Student: The target is a DUF2493 domain-containing protein from Actinomycetes: MRILITGSRTWTDTATVRDALTAVWHPKNVLLVGCAAGADTLAEACWTHWGGDVEQWPADWTGSCGRSCPPGHRRVRRGRSICPRAGQIRNLAMVSAGPDLCLAFIRDRSRGATHCAGWAELAGIPTRVWRV

The starting minibinder is: MTLEELLKEFKKNPLEFHQKIMENPREYLKILLEIAKEFPEFKKELEEKFGDLENAPDSELFEKADDLLDFVIDFYKNNKEFREIAKEVAKQ

All structures and binding effects here are predictions from modelled interfaces, not measurements.

What does P14M+A86L do in the first round?

Tutor: It brings a large predicted loss. Binder Pro14, in helix 2, rests against target Val95 and Ser96, while binder Ala86, in helix 6, only grazes target Leu122. The mutant cannot be placed reliably on the target, and neither mutation can be blamed alone.

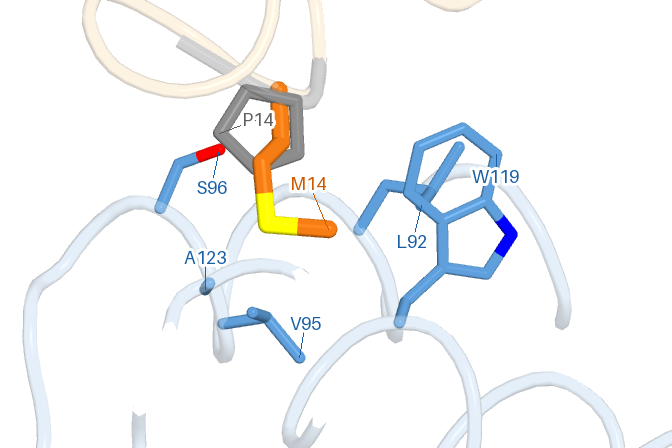
P14M near target Val95 and Ser96, with the old side chain gray, the new one orange and target residues blue. Dashes in these pictures mark polar contacts in a single prediction; the discussion ignores those that don't recur across predictions.

Student: What about Y76K, in helix 5?

Tutor: Predicted binding is about the same. Lysine keeps tyrosine's contact with target Leu122 but not Glu121, suggesting the ring is dispensable. The mutation is not kept.

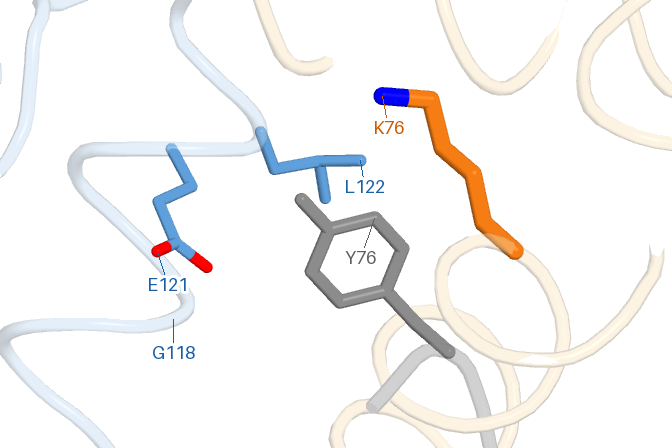
Y76K beside target Gly118, Glu121 and Leu122.

Student: And H18Q, in helix 2?

Tutor: It is roughly neutral in silico and is also set aside. Glutamine still lies against target Leu92 but loses histidine's hydrogen bond and packing with target Ser68, so that bond appears optional.

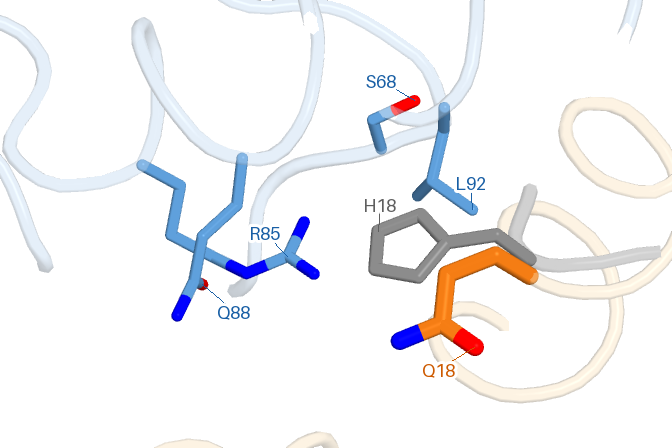
H18Q with target Ser68 and Leu92.

Student: How does E23W fare, further along that helix?

Tutor: It is expected to hurt. Binder Glu23 forms a salt bridge with target Arg67; tryptophan instead bonds to that arginine's backbone and covers target Cys69, Pro70 and Pro71. Binder His18, Gln19 and Met22 all lose contacts with this loop, perhaps because the bulky ring displaces them.

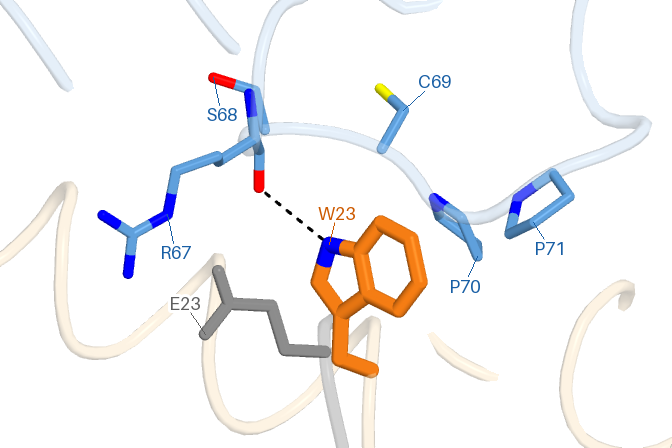
E23W along the target loop from Arg67 to Pro71.

Student: What happens with M22F+E23D?

Tutor: Predicted binding is weaker. Binder Asp23 preserves the salt bridge, and binder Phe22 keeps target Ser68 while reaching Arg85. However, binder Gln19 loses its hydrogen bond to target Arg67. Either mutation could be responsible.

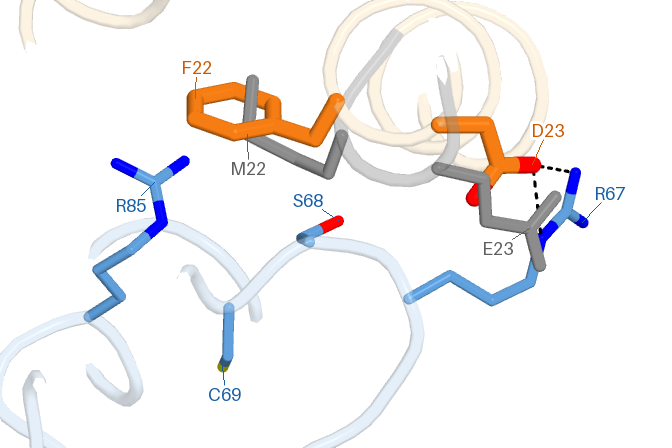
M22F+E23D with target Arg67, Ser68 and Arg85.

Student: And L15F+Y76F?

Tutor: The pair underperforms in silico. In helix 2, binder Phe15 retains leucine's contacts with target Leu92, Ala93 and Ser96 and adds Ile89. Binder Phe76 loses target Glu121, and binder Gln19 shifts from target Arg67 to Ser68. The two mutations' effects cannot be separated.

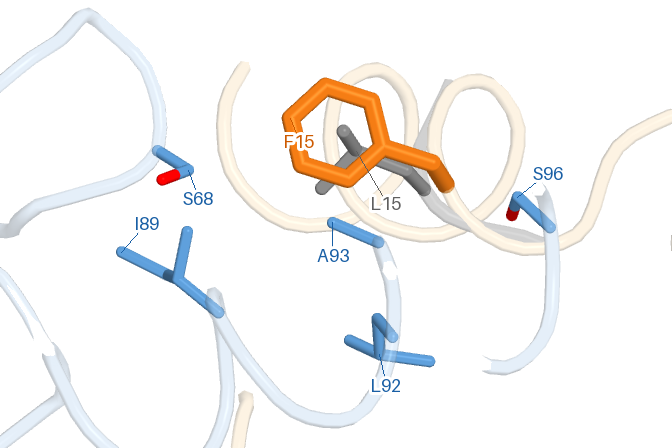
L15F among target Ile89, Leu92, Ala93 and Ser96.

Student: What does L15Q do alone?

Tutor: Predicted binding is far weaker, with no dependable bound arrangement. Binder Leu15 sits on target Leu92 and Ala93, and a polar amide probably suits that hydrophobic patch poorly.

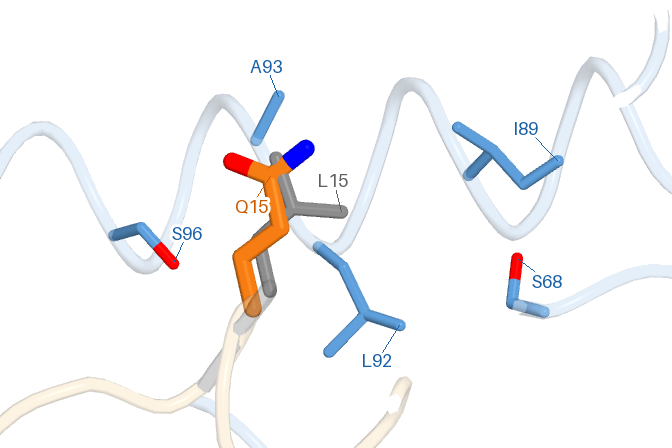
L15Q near target Leu92, Ala93 and Ser96.

Student: How about L7P, in helix 1?

Tutor: That is a predicted loss. Leucine packs against target Leu122, which proline hardly reaches, and binder Ile73 loses target Trp119. Proline lacks a backbone amide hydrogen, so it may also disturb the helix.

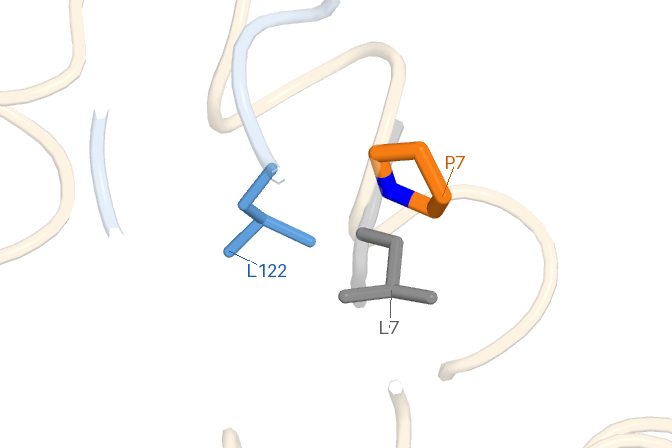
L7P beside target Leu122.

Student: What comes of Q19N+D67N, in helices 2 and 5?

Tutor: It is predicted to bind more weakly. The shorter binder Asn19 touches target Arg67 without glutamine's hydrogen bond, and neutralizing binder Asp67 reduces its salt bridge with target Arg111 to a hydrogen bond. Either could matter. The starting design remains the running best.

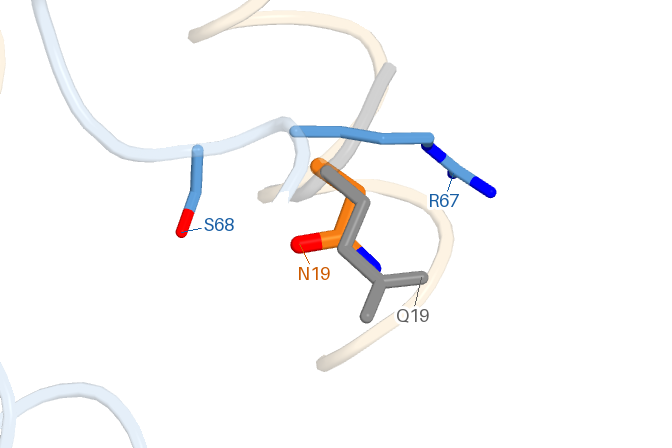
Q19N with target Arg67 and Ser68.

Student: And D66F, in helix 5?

Tutor: It outperforms the start in silico and becomes the running best. Aspartate makes a salt bridge with target Arg85 and a hydrogen bond to target Gln88. Phenylalanine trades these for packing against target Cys69, Pro70, His73 and Arg85, while binder Met22 gains target Pro70. This spot may prefer an uncharged residue.

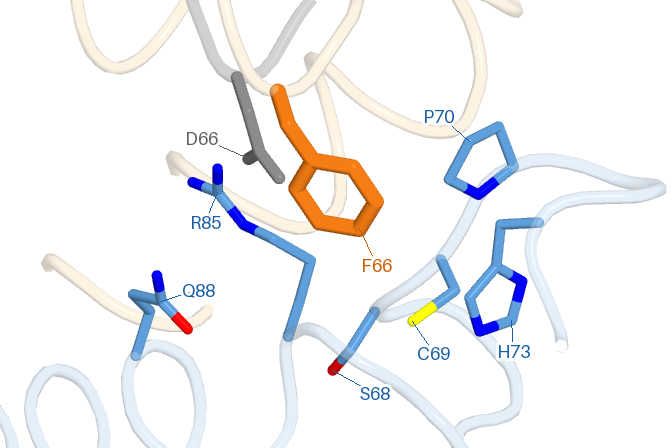
D66F among target Cys69, Pro70, His73, Arg85 and Gln88.

Student: What does Q19W do on that background?

Tutor: It is expected to hurt badly. Binder Gln19 now hydrogen-bonds to target Arg67 and Ser68, whereas tryptophan merely leans on target Gly66 and Arg67. Binder His18 and Met22 lose loop contacts too, suggesting that a slender polar side chain fits better.

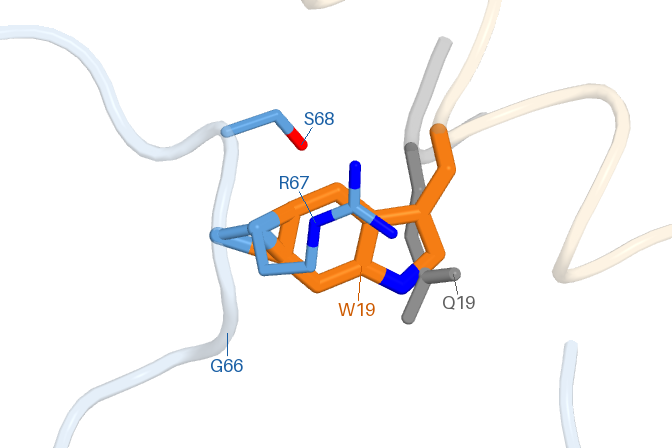
Q19W beside target Gly66, Arg67 and Ser68.

Student: How does E23R+K77N compare?

Tutor: It gives a large predicted gain, and both mutations are carried forward. In helix 5, binder Lys77 only brushes target Thr114, but asparagine packs there and hydrogen-bonds to its backbone. Binder Ile73 and Tyr76 gain target Gly118, and binder Arg83 forms a salt bridge with target Glu121. Binder Arg23 still touches target Arg67, though like charges replace a salt bridge. The changes around position 77 look more favorable, but neither mutation is tested alone.

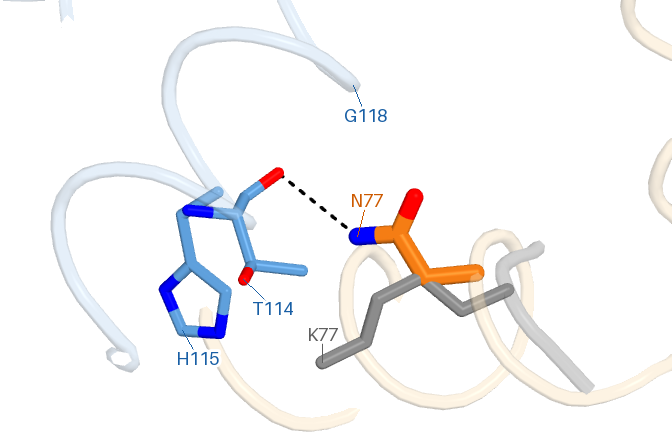
K77N with target Thr114, His115 and Gly118.

Student: What about A65S, also in helix 5?

Tutor: Predicted binding hardly moves, so alanine stays. It has no consistent target contact, and serine only skims target Pro70, as suits a peripheral position.

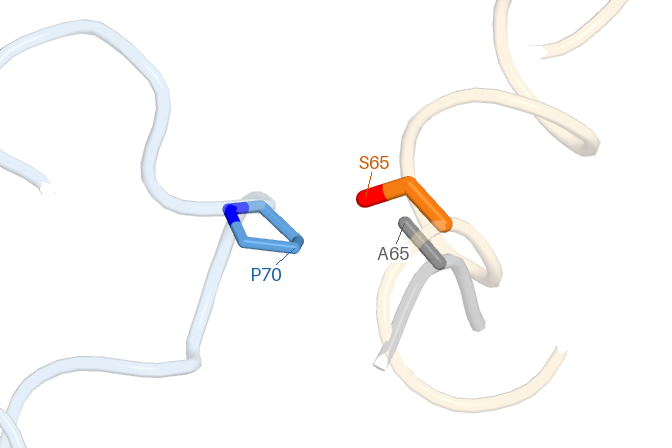
A65S near target Pro70.

Student: And F66G?

Tutor: It comes out about level in silico, although the ring's packing vanishes and glycine scarcely reaches target Arg85. The earlier gain may therefore owe more to removing aspartate than to adding phenylalanine, though the background has changed. The running best keeps Phe66.

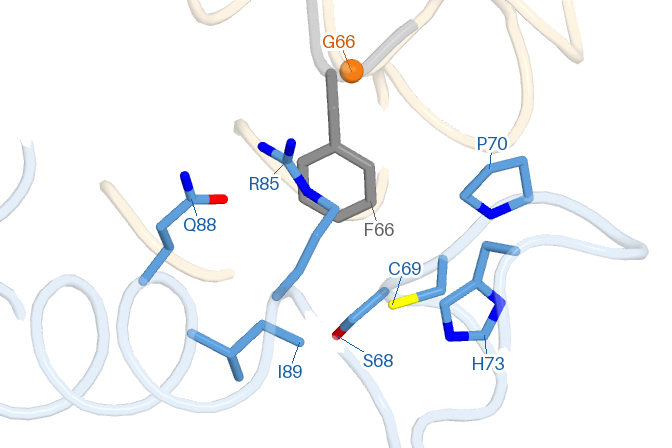
F66G with target Cys69, Pro70, His73 and Arg85.

Student: What follows from N77L?

Tutor: It is predicted to bind more tightly and becomes the running best. Leucine stays against target Thr114 without asparagine's hydrogen bond, so that bond seems unnecessary. Leucine may be easier to bury and better suited to a helix, but the contacts alone do not explain the gain.

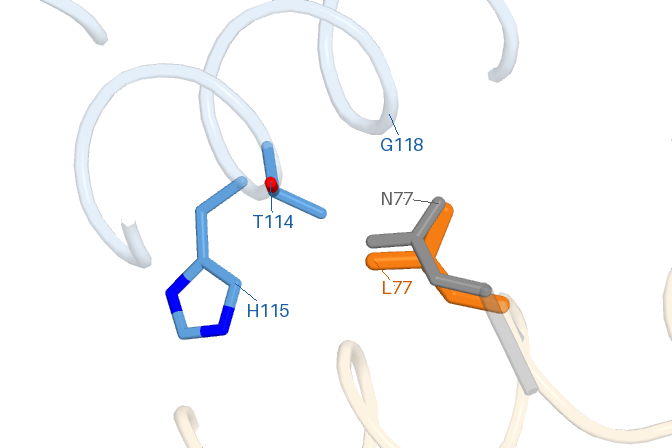
N77L beside target Thr114, His115 and Gly118.

Student: How does H18E do?

Tutor: It underperforms by a wide margin in silico. Glutamate keeps target Leu92 and gains a salt bridge with target Arg85, but abandons target Ser68, while binder Met22 and Phe62 lose target Pro70. Since glutamine is tolerated in an earlier round, the negative charge is the likelier problem, perhaps drawing the interface away from the loop.

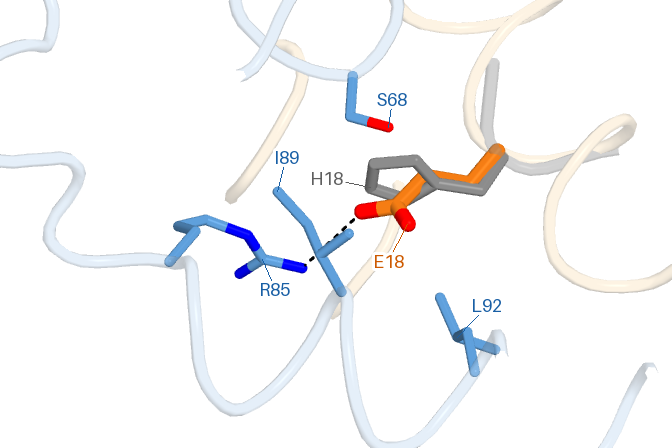
H18E with target Ser68, Arg85 and Leu92.

Student: And D70R, in helix 5?

Tutor: The predicted loss is large. Binder Asp70 forms salt bridges with target Arg85 and Arg111. Arginine lies against target His115 and Trp119 but forfeits both bridges, and its positive charge is probably unwelcome near those arginines.

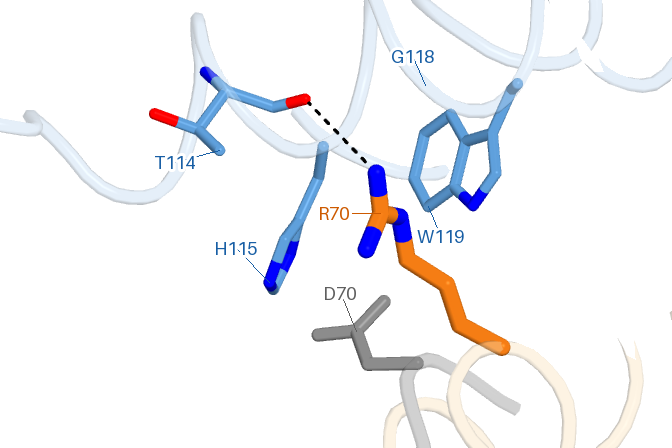
D70R near target His115 and Trp119, with the old binder overlaid on the new pose.

Student: Which design is best overall?

Tutor: The one carrying E23R+D66F+K77L, which is predicted to bind far more tightly than the start, with a confidently modelled interface: MTLEELLKEFKKNPLEFHQKIMRNPREYLKILLEIAKEFPEFKKELEEKFGDLENAPDSELFEKAFDLLDFVIDFYLNNKEFREIAKEVAKQ

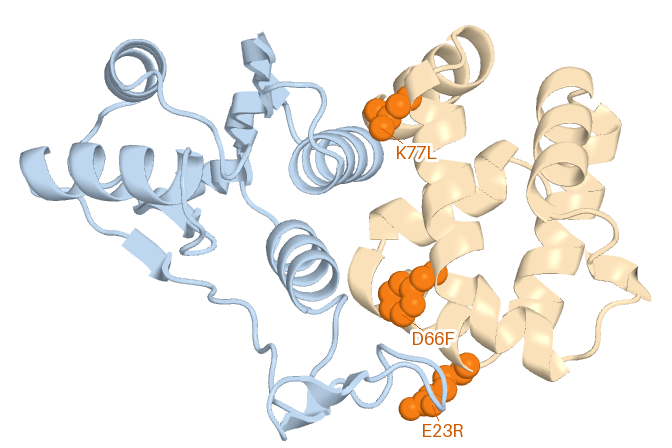
The final complex, with the target pale blue, the binder pale orange and side chains that differ from the start as orange spheres.

Student: So what does this target want from a binder?

Tutor: The predictions favor hydrophobic packing on its helices: binder Leu15 on target Ala93, binder Phe10 and Ile73 on target Trp119, and binder Leu77 on target Thr114. They also favor an acid at binder position 70, facing target Arg85 and Arg111. Along the target's Arg67 to Pro71 loop, they favor binder Gln19 for hydrogen bonding and uncharged residues at binder positions 18 and 66. Support for binder Pro14 and Arg23 comes only from paired mutations.

In the binder, they disfavor proline at 7, a polar residue at 15, an acid at 18, tryptophan at 19 or 23, and a positive charge at 70. Extra packing or a new salt bridge is not expected to help when it costs neighboring residues their hold on the loop.